# A minibinder interface with a Smithella HEPN domain-containing protein

A tryptophan on one helix of the target, a HEPN domain-containing protein from unclassified Smithella, marked a hydrophobic patch bordered by polar and charged side chains. A 65-residue minibinder was mutated against this site, and each candidate was compared with the parent, the best design up to that point. All structures, and all gains, losses and neutral effects, were computed rather than measured.

Target sequence: MEAHVEYWLTQSDNDLPVAESMLGNGHYTWCLFIGHLVLEKLFKAIYVREHQKIAPRIHDLVKLAKSTSLNLSDEQLVFLSEVSDFSMEGRYPDEKNQFARKCDKQFAMDYLRRIKEMRSWLRKQIEK

Starting binder: MSEEEKKEQLAIYFMFILNLLSDIQFVRENADDDDDDDGDDDIDFYKNILKRFIKLYLEIVKKSQ

Modelled complex:
Amino acid sequence: MEAHVEYWLTQSDNDLPVAESMLGNGHYTWCLFIGHLVLEKLFKAIYVREHQKIAPRIHDLVKLAKSTSLNLSDEQLVFLSEVSDFSMEGRYPDEKNQFARKCDKQFAMDYLRRIKEMRSWLRKQIEK
Amino acid sequence: MSEEEKKEQLAIYFMFILNLLSDIQFVRENADDDDDDDGDDDIDFYKNILKRFIKLYLEIVKKSQ
């Protein structure tokens, strides 16, 4: 299962510069959606290492985090809940339109910075 | 943005398309016999992302011509 751990870590690393490029080009909803994938894949890597099983078919970051042994603060869990909503999976068009209007440059810059901070924290947990 | 920067940007976006294809293949190769019962379909998840992103990619390619 270590090959699966490496797969998810590699794919997370490959997705981050795409999210940054989306921000730089004004594709703010794409930026944050891909930022969600960055964190999702890190949690999947942690899960595979801890359980030695195929990563779960879960895209909600809070559910993924709770499937690991990580000790996350309430603030971290609230943040992961917010980022999980950026995928807009299963949402109706009005909800997607409301998110697109809210997700301006400053919103995307702030959340991507926080996603990168969470990524750094997660990578330190993986390397222990 | 310069033409060189636009080409580099499109290369990054094309890499994301390849990453999504890799994710679809990886999930398919590691799926068990029972991938119809969870209500959570990883393959459909990545395929839907791919469809939406290809539309964006092609729009950007058209504008850079």
């Amino acid at each position: 299962m270590e090959a699966h751990v490496e797969y998810w870590l590699t794919q997370s690393d490959n997705d981050l510069p795409v999210a940054e490029s989306m921000l730089g080009n004004g594709h703010y909803t794409w930026c944050l959606f891909i930022g969600h994938l960055v964190l999702e894949k890190l949690f999947k890597a942690i899960y595979v290492r801890e359980h030695q099983k195929i990563a779960p078919r879960i895209h909600d970051l809070v559910k993924l985090a709770k499937s690991t042994s990580l000790n996350l603060s309430d603030e971290q869990l609230v943040f992961l809940s917010e980022v999980s909503d950026f995928s807009m999976e299963g949402r109706y068009p009005d909800e997607k339109n409301q998110f697109a209007r809210k997700c301006d440059k400053q919103f995307a810059m702030d959340y991507l910075r926080r996603i990168k901070e969470m990524r750094s924290w997660l990578r330190k947990q993986i390397e222990k | 943005m310069s033409e060189e920067e636009k080409k580099e940007q499109l290369a990054i976006y094309f890499m994301f398309i390849l990453n999504l294809l890799s994710d679809i293949q990886f999930v398919r190769e590691n799926a068990d016999d029972d991938d119809d019962d969870d209500g959570d379909d990883d393959i459909d998840f990545y395929k839907n992302i791919l469809k939406r992103f290809i539309k964006l990619y092609l729009e950007i390619v058209k504008k850079s011509q």

The binder's first helix initially ran along the target from His4 to Asn25 and placed its own Phe16 against target Val18, Ile34 and Leu37. Its second helix covered the tryptophan, Trp30, and reached target Lys44, Arg57 and His59.

## The Arg57 and Ser21 flanks

The first candidate carried A31V/D40N. Binder Ala31 had grazed target Arg57, and binder Asp40 had sat near the like-charged target Glu89. The variant was predicted to perform on par with the parent. Val31 rested against Arg57 and Asn40 removed the repulsion, but apparently neither mattered much.

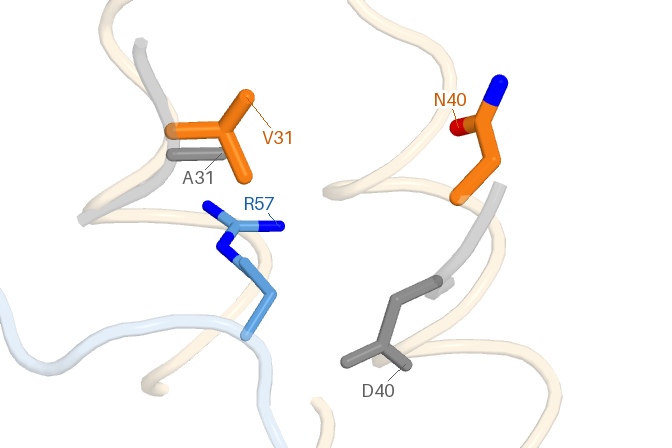
A31V/D40N near target Arg57, with the old binder overlaid on the new pose, old side chains gray, new ones orange and target residues blue. Only one of the repeated predictions is pictured each time, with dashes for its possible hydrogen bonds; the text goes by what most predictions agree on, which may be fewer bonds.

In Y13H/D42N, binder Tyr13 had contacted target Ser21, Met22 and Asn25, and binder Asp42 had formed a salt bridge with target Lys44. Computed affinity matched the parent's. His13 hydrogen-bonded to Ser21, while Asn42 lost the bridge but still engaged target Arg57 and His59, perhaps cushioning the loss.

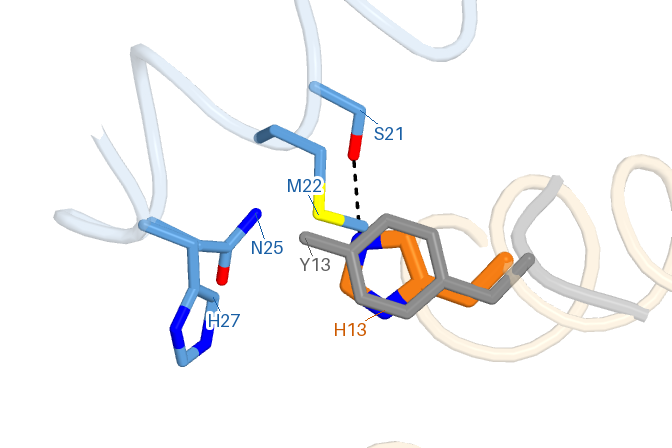
Y13H beside target Ser21, Met22, Asn25 and His27.

F45N/Y46Q replaced binder Phe45, which lay against target Phe33, Leu37, His59 and Glu89, and binder Tyr46, which hydrogen-bonded to target Glu40. Modelled binding was left essentially unchanged. Asn45 formed hydrogen bonds with target Arg91, and binder Arg52 with the backbone of target Gly90, possibly offsetting the lost aromatic contacts.

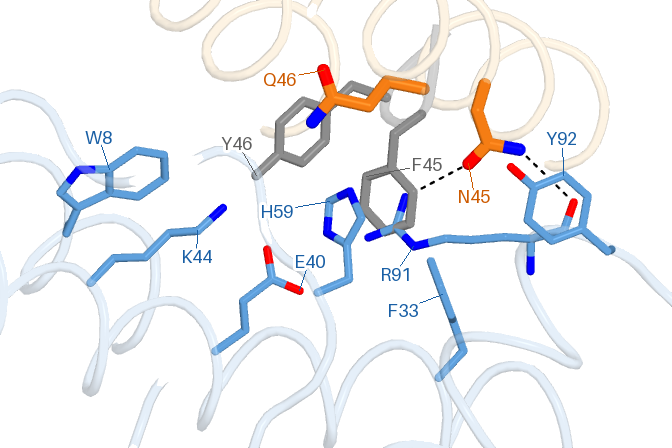
F45N/Y46Q among target Phe33, Glu40, His59 and Arg91.

D38S/D42E altered binder Asp38, which skimmed target Arg57, and Asp42, which engaged target Lys44, Arg57 and His59. The predicted effect was stronger binding, and this candidate became the parent. Glu42 kept all three partners despite lying near target Glu40, and Ser38 stayed peripheral. Longer reach or less crowding of negative charge on the binder may have helped, but neither mutation was tested alone.

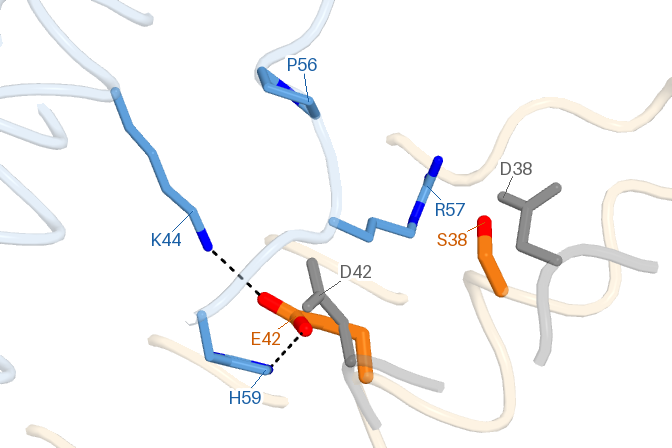
D38S/D42E with target Lys44, Pro56, Arg57 and His59.

## The target's N-terminal helix

S22Q/A31E changed binder Ser22, a hydrogen-bond partner of target Tyr7, and binder Ala31, at the fringe of target Arg57. The pair produced equivalent predicted binding. Gln22 retained only the backbone hydrogen bond and Glu31 hardly engaged Arg57, suggesting that the serine hydroxyl was dispensable.

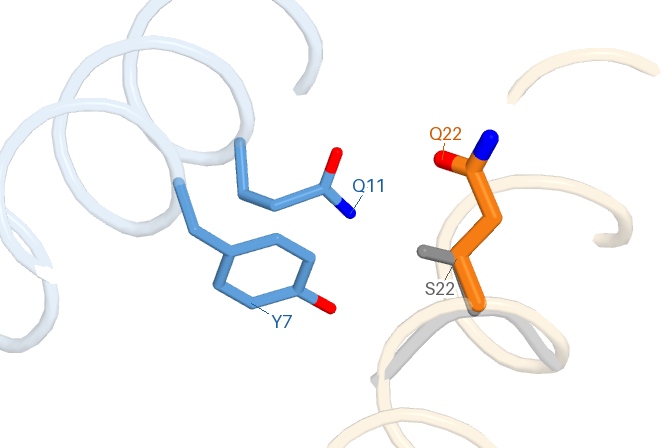
S22Q next to target Tyr7 and Gln11.

In the parent, binder Asn19 hydrogen-bonded to target Gln11 and Asp15, and binder Phe26 nestled against target His4, Tyr7 and Trp8. Given N19T/F26V, binding was expected to diminish. Thr19 lost Asp15, Val26 reached only Tyr7, and binder Asn30 lost its hydrogen bond to His4. Either the polar losses or the missing ring could have been responsible.

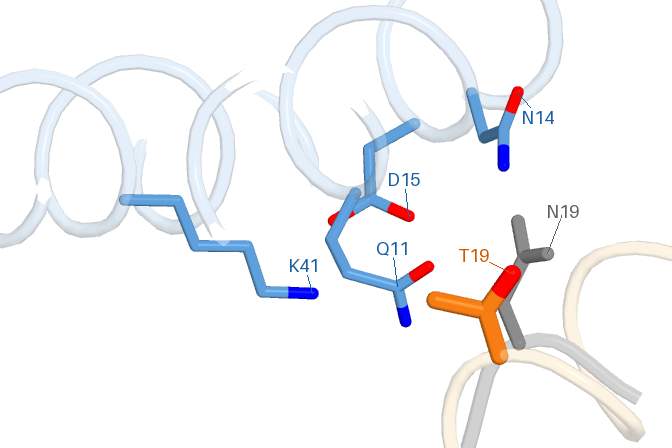
N19T with target Gln11, Asn14, Asp15 and Lys41.

## The hydrophobic patch around Trp30

D36S/R52L replaced binder Asp36, which had no lasting target contact, and Arg52, which touched target Trp30 and Tyr92 and formed salt bridges with Asp94 and Glu95. In the model, the variant performed about as well as the parent. Leu52 kept only Trp30, so the bridges probably contributed little.

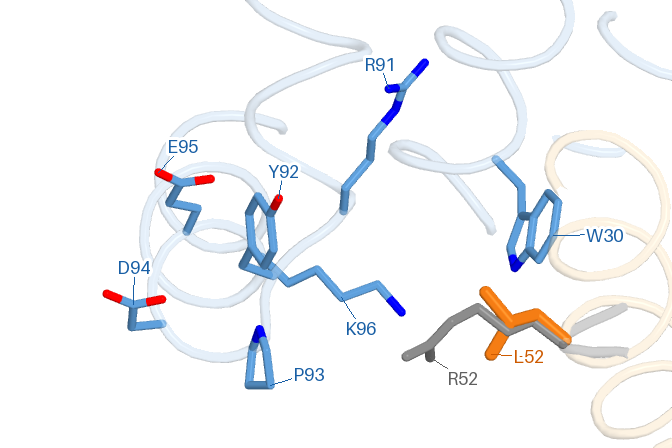
R52L near target Trp30, Tyr92, Asp94 and Glu95.

F45N/N48D again removed the binder ring facing target Phe33, Leu37 and His59, and also changed binder Asn48, which brushed target Tyr92. Predicted affinity decreased. Asn45 now only grazed target Arg91, and Asp48 found no stable partner. The hydrogen bonds Asn45 had made in F45N/Y46Q were absent, which may explain the difference, although the added charge could also have contributed.

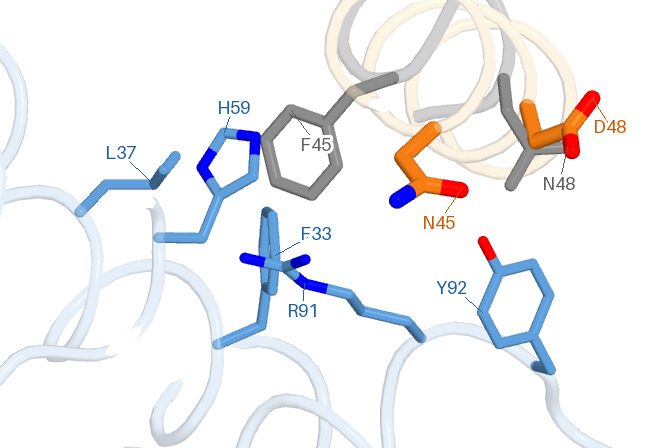
F45N/N48D with target Phe33, Leu37, His59, Arg91 and Tyr92.

N48R/L56I altered the same peripheral asparagine and binder Leu56, which leaned on target His27 and Trp30. With both mutations introduced, computed binding weakened. Arg48 hydrogen-bonded to the backbone of target Gly90, and Ile56 exchanged His27 for target Met22. Elsewhere, binder Glu42 lost its hydrogen bond to target His59, hinting at an unfavorable shift in the pose.

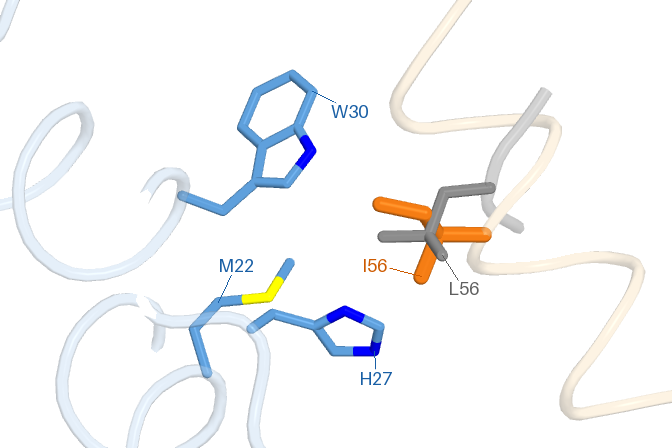
L56I against target Met22, His27 and Trp30.

In F16R/G39S, binder Phe16 had been surrounded by target Asp15, Val18, Ile34 and Leu37, whereas binder Gly39 scarcely met target Arg57. The predicted effect was far weaker binding. The binder could not be placed reliably, so its new contacts were unknown. Forcing a charge into a mostly hydrophobic pocket was the likeliest cause, though F16R was not tested separately.

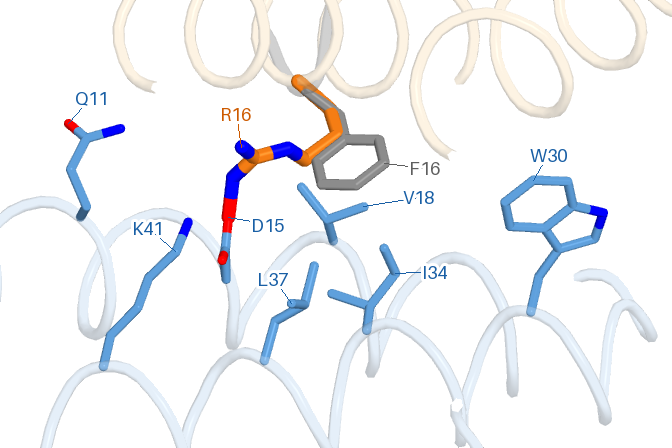
F16R with target Asp15, Val18, Trp30, Ile34 and Leu37.

## The rim from Val18 to His27

I12V/E42F changed binder Ile12, which lay on target Val18 and Ser21, and binder Glu42, the partner of target Lys44, Arg57 and His59. It produced looser modelled binding. Val12 kept only Val18. Phe42 still touched Arg57 and His59 but made neither salt bridge nor hydrogen bond. Since asparagine had been tolerated there, losing polarity plausibly mattered more than losing charge.

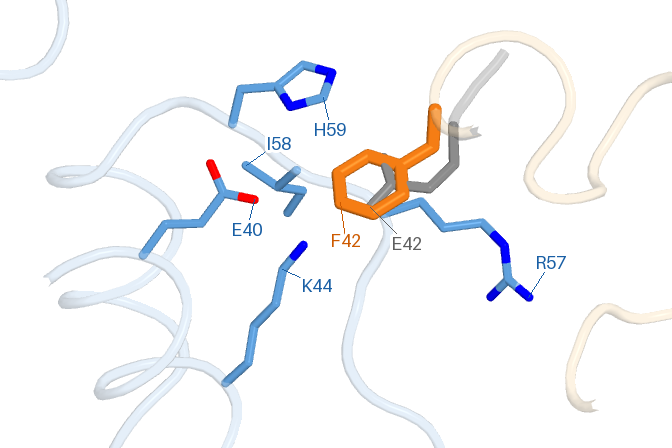
E42F among target Glu40, Lys44, Arg57 and His59.

Binder Ser38 made only glancing contact with target Arg57, and binder Leu56 met target His27 and Trp30. Given S38Q/L56M, binding was expected to be unaltered. Gln38 remained marginal, while Met56 kept both partners and added target Met22, apparently serving as well as leucine.

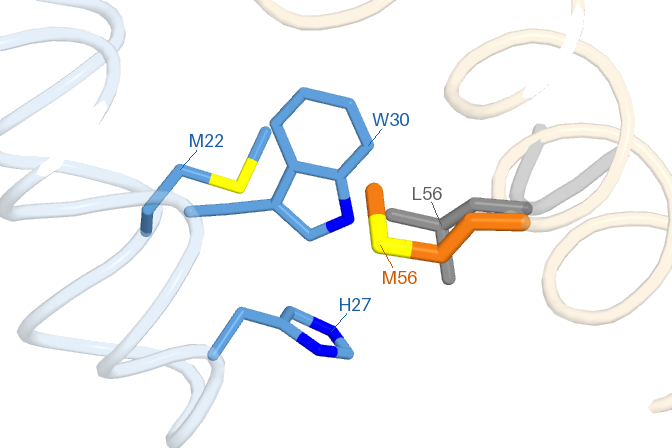
L56M beside target Met22, His27 and Trp30.

I12M/S22P replaced binder Ile12, facing target Val18 and Ser21, and binder Ser22, bonded to target Tyr7. The variant was predicted to perform far worse than the parent. Met12 contacted target Pro17 and Val18, and Pro22 lost the hydrogen bonds to Tyr7. Proline lacks a backbone NH and may have distorted the first helix, although a cost from methionine could not be excluded.

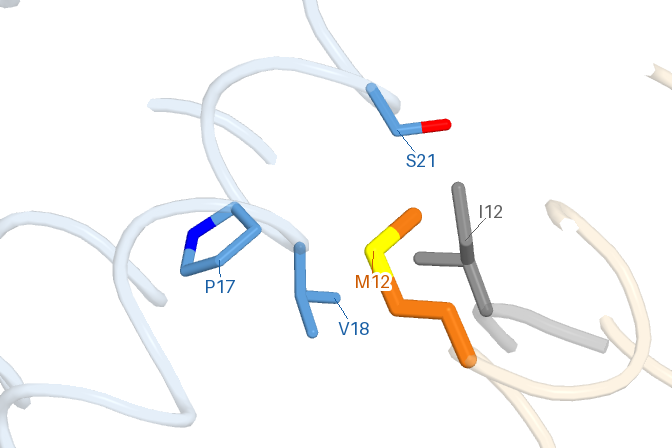
I12M near target Pro17, Val18 and Ser21.

Q9S/I12N changed that isoleucine again, along with binder Gln9, which rested on target Asn25. Computed affinity was level with the parent's. Ser9 hydrogen-bonded to Asn25, and Asn12 to target Ser21, suggesting that polar contacts could substitute for hydrophobic ones at this rim.

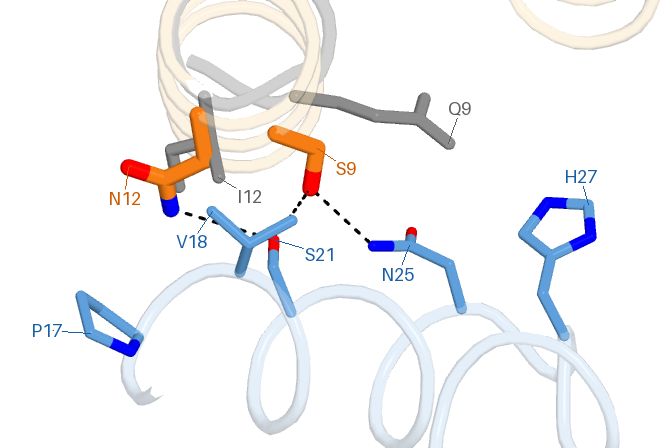
Q9S/I12N with target Val18, Ser21 and Asn25.

## The polar periphery

M1H/G39A altered binder Met1 and Gly39, which lightly touched target Asn25 and Arg57, respectively. When the pair was introduced, predicted binding improved, and the candidate became the parent. His1 had no persistent target contact and Ala39 remained marginal, so the contacts offered little explanation. Alanine favors helices more than glycine does and may have steadied the second helix.

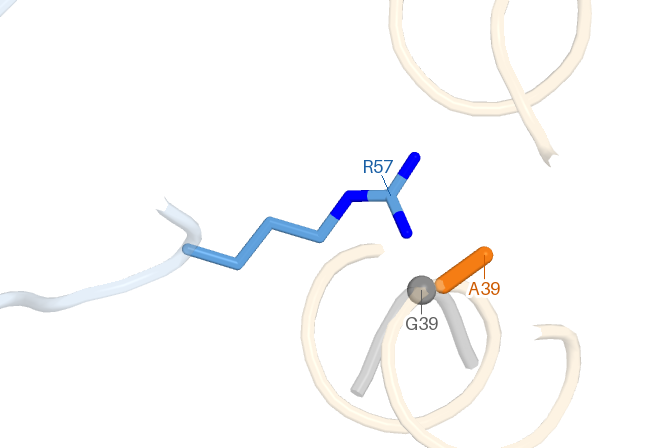
G39A beside target Arg57.

In M15N/D23N, binder Met15 had skirted target Asn14, Pro17 and Val18, while binder Asp23 had hydrogen-bonded to target Tyr7 and Gln11 and paired with Lys41. Binding was predicted to be neither stronger nor weaker. Asn15 disengaged, and Asn23 kept only Tyr7. The lost polar interactions may have been worth little more than contact with water.

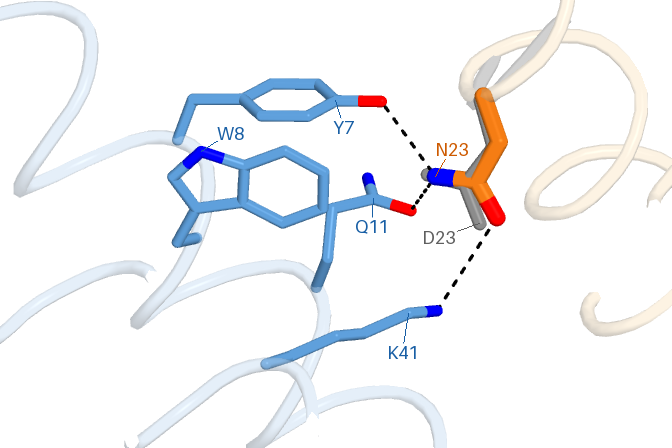
D23N with target Tyr7, Trp8, Gln11 and Lys41.

## The second helix over Trp30

A39W/R52F replaced binder Ala39, at the edge of target Arg57, and binder Arg52, which in this parent lay against target Trp30. It produced much looser predicted binding. Trp39 settled against Arg57 and Phe52 kept Trp30, but binder Phe16 lost target Leu37, and binder Asn19 lost its bond to target Asp15. The bulky rings may have displaced the binder, with neither identifiable as the cause.

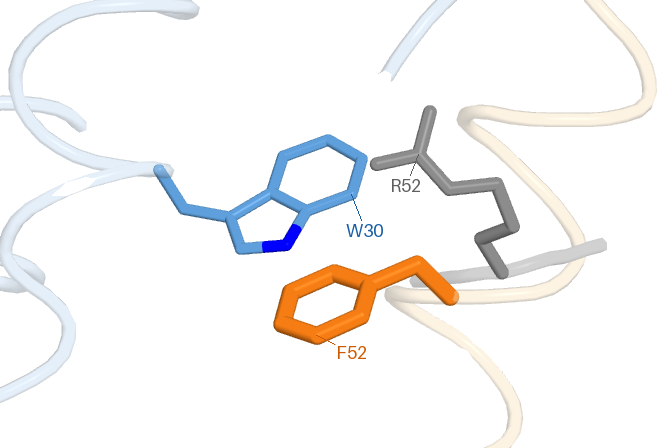
R52F against target Trp30.

Binder Ile49 contacted target Trp30 and Phe33, and binder Phe53 covered target Met22 and Trp30. Given I49V/F53A, binding was expected to improve, and both mutations were kept. Val49 retained its partners, whereas Ala53 hardly reached Trp30. Binder Phe16 now met Trp30 instead of target Asp15, and binder Tyr13 hydrogen-bonded to target His27. The smaller side chains plausibly let the first helix fit more closely.

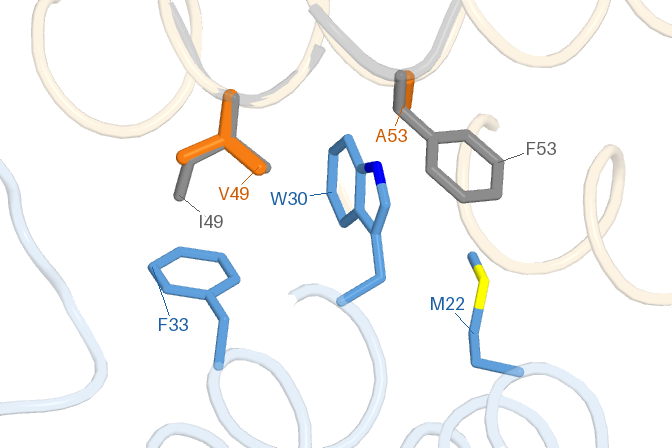
I49V/F53A with target Met22, Trp30 and Phe33.

## The whole interface

The best design combined M1H/D38S/G39A/D42E/I49V/F53A. Its predicted binding was far better than that of the starting design, and its interface was modelled with confidence.

Final binder: HSEEEKKEQLAIYFMFILNLLSDIQFVRENADDDDDDSADDEIDFYKNVLKRAIKLYLEIVKKSQ

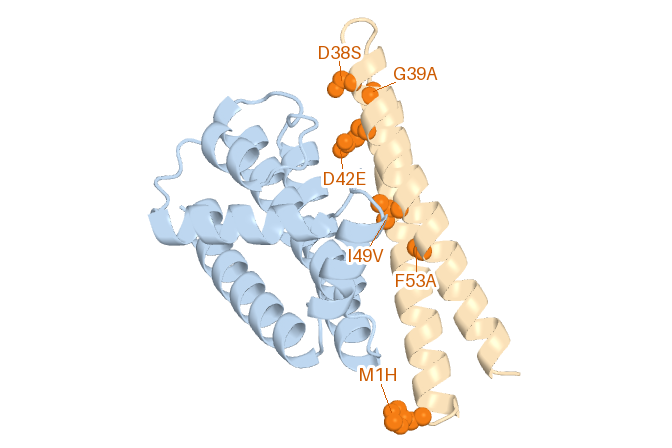
The final complex, with the target pale blue, the binder pale orange and side chains that differ from the start as orange spheres.

The predictions favored a hydrophobic center, with binder Phe16 against target Val18, Trp30, Ile34 and Leu37, and binder Phe45 against target Phe33, Leu37 and His59. Losing Phe45 was tolerated only when its replacement found new hydrogen bonds. Around Trp30, the smaller binder pair Val49 and Ala53 was preferred, and leucine or methionine suited position 56.

At the edges, the predictions favored a hydrogen-bonding side chain at binder position 42 facing target Lys44 and His59, with Glu42 alongside binder Ser38 the best combination tried. They also favored retaining binder Asn19 and Phe26 against the target's N-terminal helix, and adopting Ala39 together with His1. Binder positions 9, 12, 15 and 23 accepted neutral polar replacements. The changes to avoid, each inferred from paired mutations, were a charge at binder position 16, proline within the first helix, an aromatic ring at 42, and bulky rings at 39 and 52 together.